User: What is the target, and where does the binder sit?

Advisor: It is a bacterial protein of the nuclear transport factor 2 family. A 70-residue helical minibinder lies across a site built from helices, strands and loops.

User: Here are the starting sequences.

Target: MRPDPAAGIARAQRYISRTPGSQGMVSTLSDFAARQQIEDVVVRMFVATDERDWATLKACFTDPFVLDMTSMVGGAPTSMTPGQVADAWAEGFKTLDHVHHQIGNLRTSVTGPAATVRCYGVALHHRGGITAADKTRRFVGTYELGLEMEAGNWRIAKLVFLLKFIDGNLSLESAS

Binder: MADKSSFDEALEKLRIFRSKAKGPDSPEYKEFAKYVKNLSDDEKDFLRAMYDEFPFDGPDLEELFLKKKR

Co-folded model of the target and the binder:
């Protein structure tokens, strides 16, 4: 008789959920599945951005959503449509050969139809055809994302970047 | 010229202006405009890229980033 993998999962879930105040973020199997779907949306958003797949990018967001880049450029959090952010990023990236977002250390919390994801992020900008030796600009920080369940789909309702530092060649656009 | 500190200062000035965002007749706008006009072309291009990528609900800054014609 082979061991039943589902029985092992159920036992572990009972152990996790019976310790109030010391529980991790995952408390049930259904929370685990939602967590995977939520993290898939966050990853898809960054990959779509890097691939300049604007249709996929726009589908990751609620309409409107909140963009908070105040740690980077000041001002206030801004209500935007998905089309507005796609247009801004297409314009802002147009001189760059590559944009690359590397994320990690994801921490996800789900409460009913709402979720948050916090992660580390490194955004790399690269322009290869310039004369300067350093061809990259690097933004290092953390992301905080709010997500909402909307008609059966998780979508990003808030995107916050918390900049720690910028490194590399900041004048990528100017070199000719 | 490879001194990152001048780019960091320019970005900090942009942050301060955007957080206080006043119209073209204000002292805040005039001081920021004066600062930007004295920046190098490389610094202007950097600020322009940050301005373009991150939408701003305030006065239009497009003319501040113009370079001299060649």
């Amino acid at each position: 008789m082979r061991p039943d993998p589902a029985a092992g999962i159920a036992r572990a879930q009972r152990y996790i959920s019976r310790t109030p105040g010391s529980q991790g973020m995952v408390s049930t199997l259904s929370d685990f599945a939602a967590r995977q779907q939520i993290e898939d949306v966050v990853v898809r958003m960054f990959v779509a951005t890097d691939e300049r797949d604007w249709a996929t990018l726009k589908a990751c967001f609620t309409d409107p959503f909140v963009l908070d880049m105040t740690s980077m450029v000041g001002g206030a959090p801004t209500s935007m449509t998905p089309g507005q952010v796609a247009d801004a990023w297409a314009e802002g990236f147009k001189t760059l050969d590559h944009v690359h977002h590397q994320i990690g250390n994801l921490r996800t919390s789900v409460t009913g139809p709402a979720a948050t994801v916090r992660c580390y992020g490194v955004a790399l900008h690269h322009r290869g055809g310039i004369t300067a030796a350093d061809k990259t600009r690097r933004f290092v920080g953390t992301y905080e994302l709010g997500l909402e369940m909307e008609a059966g789909n998780w979508r990003i309702a808030k995107l916050v970047f918390l900049l720690k530092f910028i490194d590399g060649n900041l004048s990528l656009e100017s070199a000719s | 010229m490879a001194d990152k500190s001048s780019f960091d200062e320019a970005l900090e000035k942009l942050r301060i202006f955007r957080s206080k965002a006043k119209g073209p007749d204000s002292p805040e706008y005039k001081e920021f405009a004066k600062y930007v006009k004295n920046l190098s072309d490389d610094e202007k291009d950097f600020l322009r890229a940050m301005y373009d990528e991150f939408p701003f609900d305030g006065p239009d800054l497009e003319e501040l980033f113009l370079k001299k014609k060649r």

How certain are the effects of mutating the binder?

Advisor: All structures and outcomes here are model-based predictions, untested by experiment. Each step is compared with the current lead, initially the starting binder.

User: Assess whether p.Arg15Lys + p.Asp42Ser + p.Glu43Ala damages binding.

Advisor: It does; predicted binding suffers. In the first helix, Arg15 hydrogen-bonds to the backbone of target Ser71 and Met72, whereas lysine reaches only Ser71. In the third helix, Ser42 loses aspartate's hydrogen bond to target Ser174. Position 43 makes no lasting contact. Either lost bond could matter, and the starting binder stays.

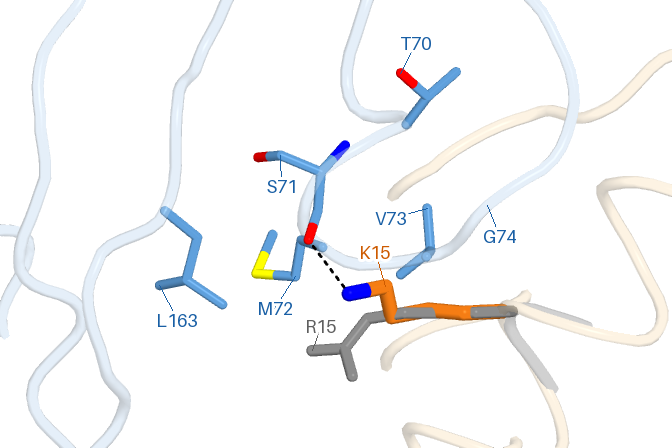
p.Arg15Lys beside target Ser71 to Gly74, with the old side chain gray, the new one orange and target residues blue. Dashes in these pictures mark polar contacts in a single prediction; some don't hold up in repeat predictions, and the text doesn't count them.

User: What is your best estimate for p.Ser19Thr + p.Glu53Ile?

Advisor: It strengthens binding, by this estimate. Thr19 keeps serine's hydrogen bond to the backbone of target Gly75. Near the third helix's end, Glu53 rests on target Phe93; isoleucine adds Gly92, His125 and a backbone hydrogen bond to Trp89. An uncharged residue may suit this aromatic patch better. Both mutations enter the current lead.

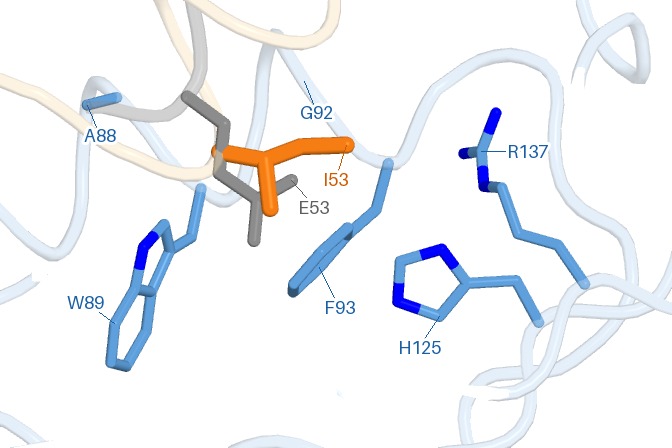
p.Glu53Ile with target Trp89, Gly92, Phe93 and His125.

User: Would p.Leu11Phe + p.Asp45Lys + p.Phe56Leu be an upgrade?

Advisor: No, a large predicted downgrade. Phe11 extends leucine's contact with target Met72 to Val73 and Ile166, and Lys45 meets target Glu173 more fully than aspartate does. Loop position 56 only grazes the target either way. These contacts don't explain the drop.

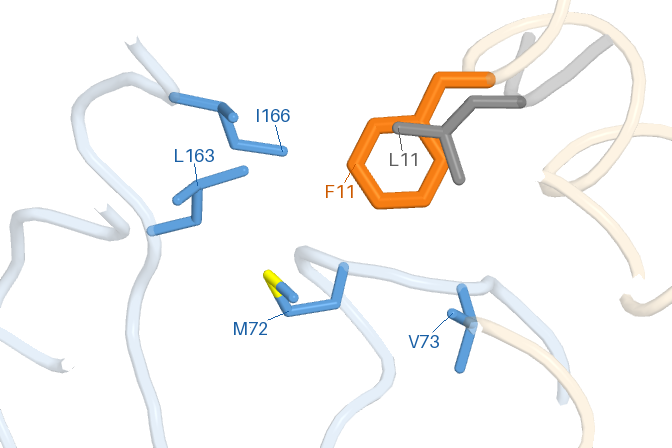
p.Leu11Phe with target Met72, Val73 and Ile166.

User: Up, down or flat: how does p.Arg18Phe + p.Asp42Gln + p.Phe46Trp affect binding?

Advisor: Sharply down, in the model. Arg18 lies against target Val73 and Gly74, which phenylalanine merely brushes. Gln42 loses a hydrogen bond to the backbone of target Ala175, while Trp46 trades packing on target Leu170 for a bond to its backbone. The glycine-rich target loop may prefer a flexible, polar partner, though no mutation is isolated.

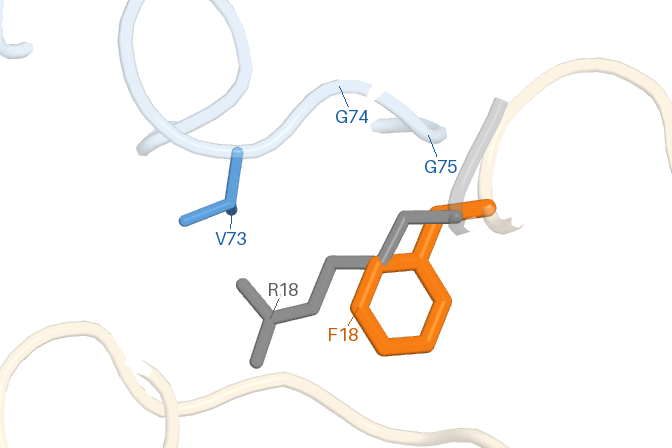
p.Arg18Phe beside target Val73, Gly74 and Gly75.

User: Does p.Asn38Gly + p.Ile53Thr + p.Asp57Gly reduce the binder's hold?

Advisor: No, the predicted hold becomes firmer. Thr53 keeps the backbone bond to target Trp89 and the Phe93 contact, exchanging Gly92 and His125 for packing against Trp89. Its branched shape resembles isoleucine's, so a fully greasy side chain seems unnecessary. Gly57 gives up a backbone bond to target Thr78, and position 38 has no stable contact. Binder Lys4 meanwhile bonds to the backbone of target Ile166. Credit can't be divided, and all three mutations carry forward.

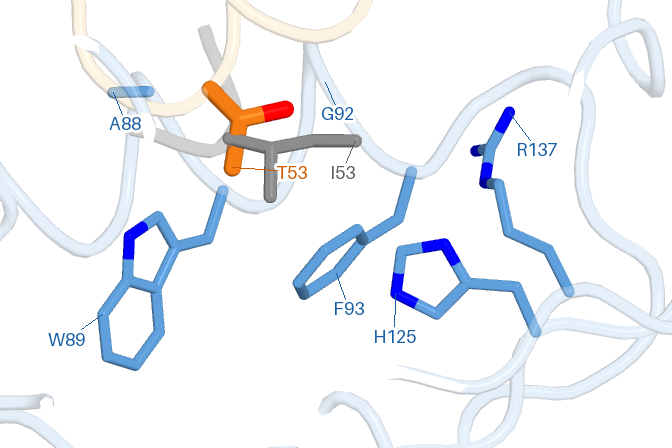
p.Ile53Thr with target Trp89, Gly92, Phe93 and His125.

User: Would p.Phe7Ile + p.Lys20Leu hurt how this binder sticks?

Advisor: Yes, it's predicted to hurt badly. Phe7, early in the first helix, spans target Leu170 and Ser171; the smaller isoleucine covers only Leu170. Neither residue at 20 engages the target steadily, and binder Thr53 loses its packing against target Trp89. Losing the broad ring may contribute.

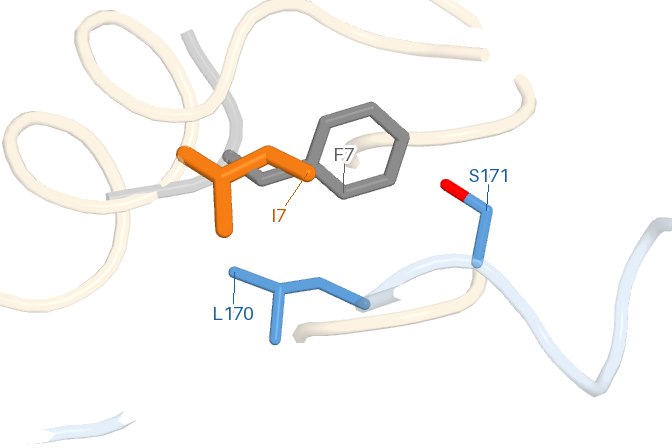
p.Phe7Ile beside target Leu170 and Ser171.

User: Assess whether p.Phe7Ile + p.Leu14Phe + p.Arg15Lys damages binding.

Advisor: It does; computed binding suffers. Ile7 again misses target Ser171, and Lys15 shifts arginine's backbone bond from target Met72 to Ser71. Phe14 presses on target Val73, which leucine only skims, but the added contact apparently cannot compensate.

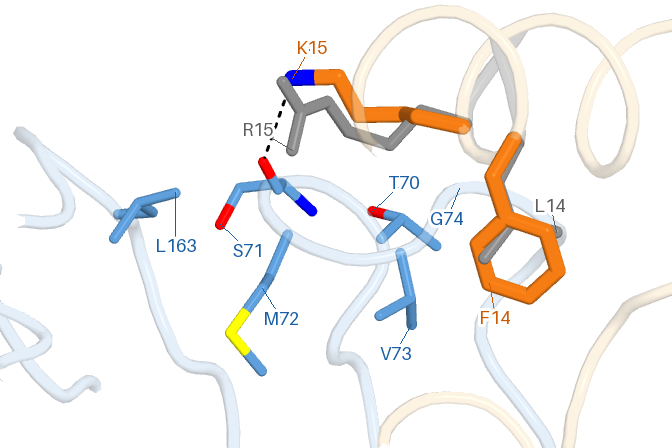
p.Arg15Lys and p.Leu14Phe near target Ser71, Met72, Val73 and Gly74.

User: Does p.Met50Ile + p.Asp52Thr + p.Phe56Pro strengthen, weaken or preserve binding?

Advisor: It weakens it greatly, by this estimate. In the current lead, Phe56 spreads over target Leu67, Thr78, Met80, Gln84 and Ala88; proline retains only Thr78 and Met80. Ile50 keeps methionine's contact with target Phe139, and Thr52 removes a negative charge beside target Glu91. Uncovering the largely hydrophobic patch under Phe56 is the likeliest cost.

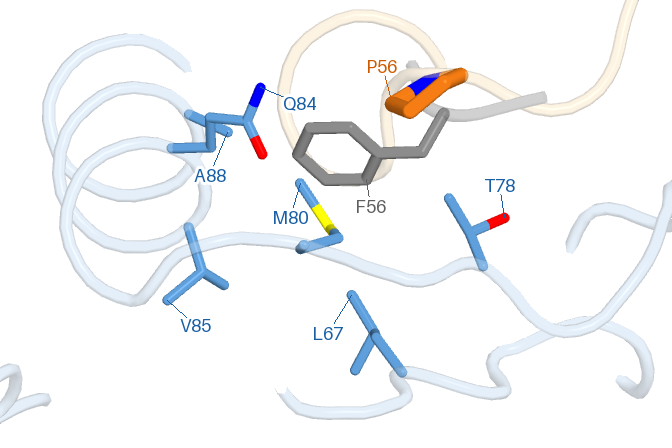
p.Phe56Pro with target Leu67, Thr78, Met80, Gln84 and Ala88.

User: Suppose someone swapped in p.Leu14Phe + p.Phe54Thr + p.Lys67Gly. An upgrade?

Advisor: No, a predicted downgrade. Phe54 ends the third helix among target Met69, Met72, Val73 and Trp89, and threonine loses Met72 and Trp89. It is probably too small and polar for that hollow. Phe14 only grazes target Val73 here, and binder position 67 makes no persistent contact.

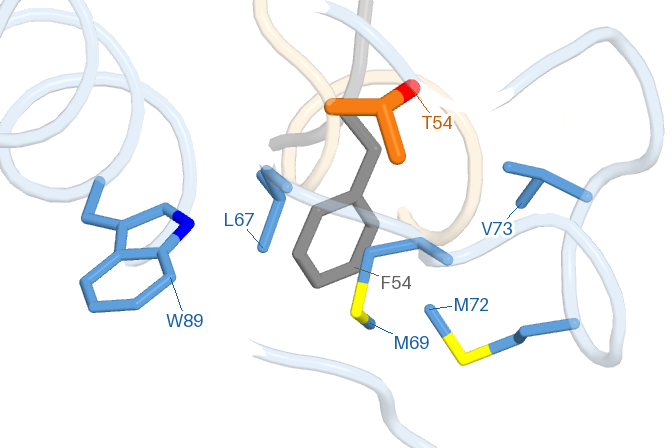
p.Phe54Thr among target Met69, Met72, Val73 and Trp89.

User: Up, down or flat for p.Phe7Lys + p.Phe56Pro?

Advisor: Far down, in the prediction. The model cannot place this binder reliably, so its new contacts are unknown. It lacks both the ring on target Leu170 and the ring beside target Met80, plausibly undermining two separate anchors.

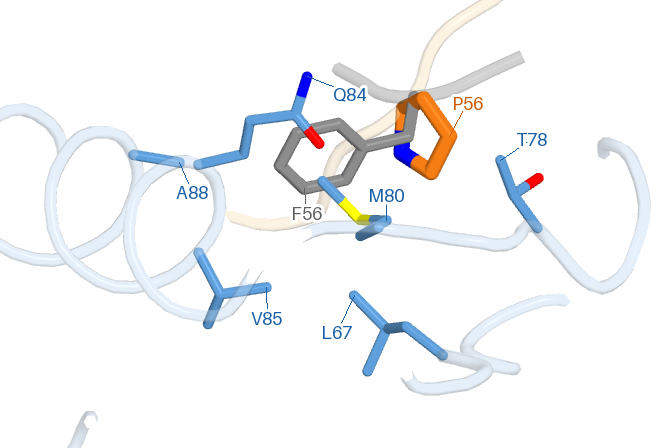
p.Phe56Pro near target Leu67, Thr78, Met80 and Ala88.

User: Does p.Asp8Leu + p.Asp45Tyr + p.Pro55Ile loosen the hold?

Advisor: Yes, the modelled hold is reduced. Leu8 makes fuller contact with target Leu170, while Tyr45, like aspartate, hardly reaches target Glu173 and Ser174. Ile55 touches target Val73 instead of proline's partner, Ala88. Binder Lys4 exchanges its bond to target Ile166 for a salt bridge with Asp167. These mixed changes offer no clear cause.

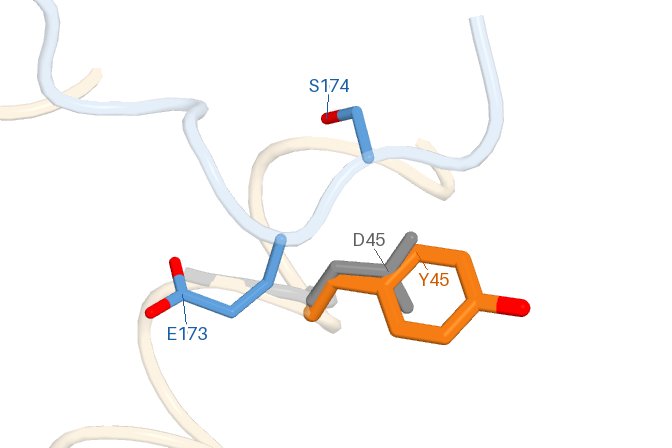
p.Asp45Tyr beside target Glu173 and Ser174.

User: Would p.Phe7Met + p.Arg15Asp + p.Arg18Gln hurt binding?

Advisor: Yes, it's predicted to hurt severely, with no trustworthy placement of the binder. In the current lead, Arg15 and Arg18 bond to the backbone of target Met72 and Val73. Aspartate cannot donate such a bond and glutamine has less reach, while methionine lacks the ring that covers target Leu170. Any of these could contribute.

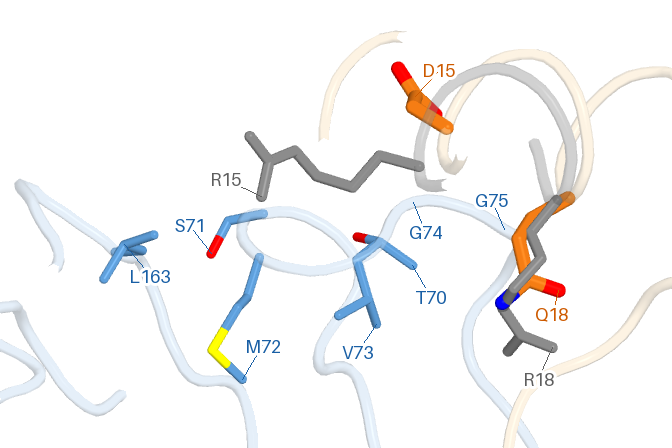
p.Arg15Asp and p.Arg18Gln beside target Ser71 to Gly75.

User: Assess whether p.Lys4Phe + p.Leu11Phe + p.Arg15His damages binding.

Advisor: It does; predicted binding suffers greatly, and the binder's position is uncertain. Phenylalanine's side chain cannot reproduce Lys4's hydrogen bond to target Ile166, and histidine may be too short to replace Arg15 at target Met72. Phe11 adds bulk where leucine only skims the target. Their separate effects are unknown.

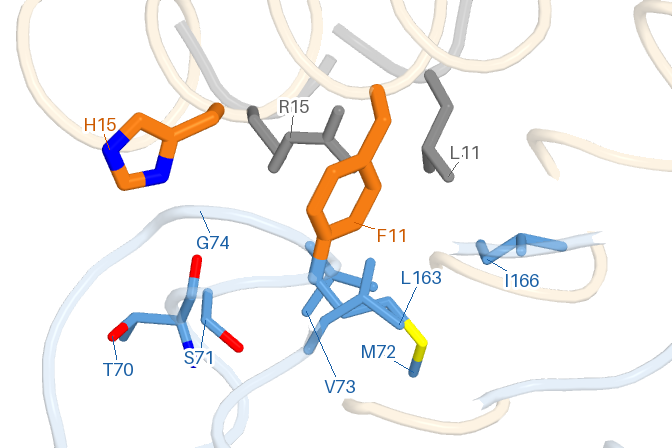
p.Arg15His and p.Leu11Phe near target Met72, Val73 and Ile166.

User: What is your estimate for p.Phe7Ile + p.Leu14Met + p.Ala49Phe?

Advisor: It weakens binding, by this estimate. Ala49 touches only target Glu173, and phenylalanine adds Gly92, Phe93, His125 and Arg137. Met14 settles against target Val73, but Ile7 again loses target Ser171. Every variant with Ile7 falls behind, suggesting that it is costly, so Phe49's own value stays open.

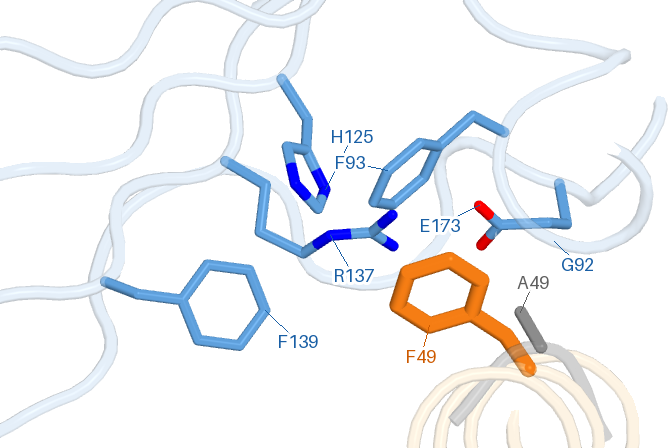
p.Ala49Phe with target Phe93, His125, Arg137 and Glu173.

User: Would p.Lys4Asn + p.Asp52Thr + p.Pro55Ala be an upgrade?

Advisor: Yes, a predicted upgrade. Near the binder's N-terminus, Asn4 bonds to the backbone of target Gly168 instead of Ile166 and still touches Leu170. Thr52 stays against target Glu91 without aspartate's like charge, probably easing repulsion, although it also appears in the much weaker variant with Ile50 and Pro56. Ala55 contacts target Val73 instead of Ala88, and binder Arg18 gains a bond to the backbone of target Gly74. All three are kept, with none individually credited.

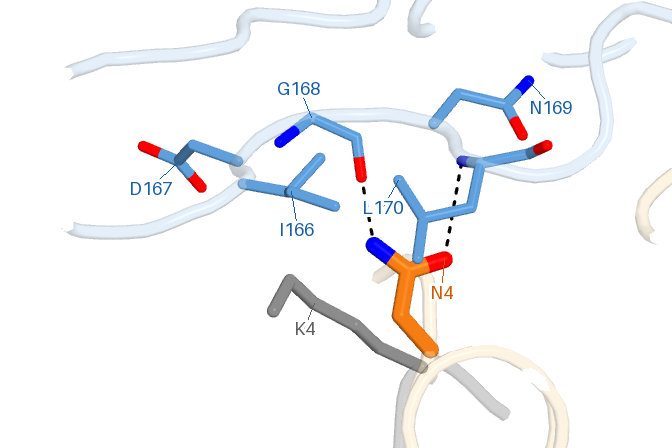
p.Lys4Asn beside target Ile166 to Leu170.

User: Which design is best overall?

Advisor: The one carrying p.Lys4Asn + p.Ser19Thr + p.Asn38Gly + p.Asp52Thr + p.Glu53Thr + p.Pro55Ala + p.Asp57Gly. It is predicted to bind far better than the starting binder, with a confidently modelled interface.

Final binder: MADNSSFDEALEKLRIFRTKAKGPDSPEYKEFAKYVKGLSDDEKDFLRAMYTTFAFGGPDLEELFLKKKR

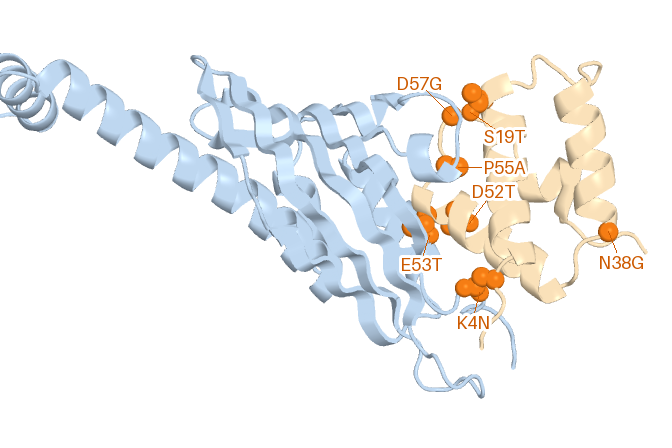
The final complex, with the target pale blue, the binder pale orange and side chains that differ from the start as orange spheres.

User: What does this target want from a binder?

Advisor: The predictions favor aromatic rings at three binder positions: Phe7 on target Leu170 and Ser171, Phe54 among target Met69, Met72 and Val73, and Phe56 over target Leu67, Thr78, Met80 and Ala88. Binder Phe46 and Met50 add hydrophobic contact with target Leu170 and Phe139, respectively.

They also favor hydrogen-bond donors facing exposed target backbone: Arg15, Arg18 and Thr19 along target Met72 to Gly75, and Asn4 at target Gly168. Small, uncharged side chains suit binder positions 52 and 53, beside target Glu91 and Phe93.

They argue against shrinking the three rings, replacing either arginine, or placing an acid next to target Glu91. Extra bulk that adds contacts is no guarantee of better predicted binding. Because the mutations always come in groups, each single-position preference remains an inference.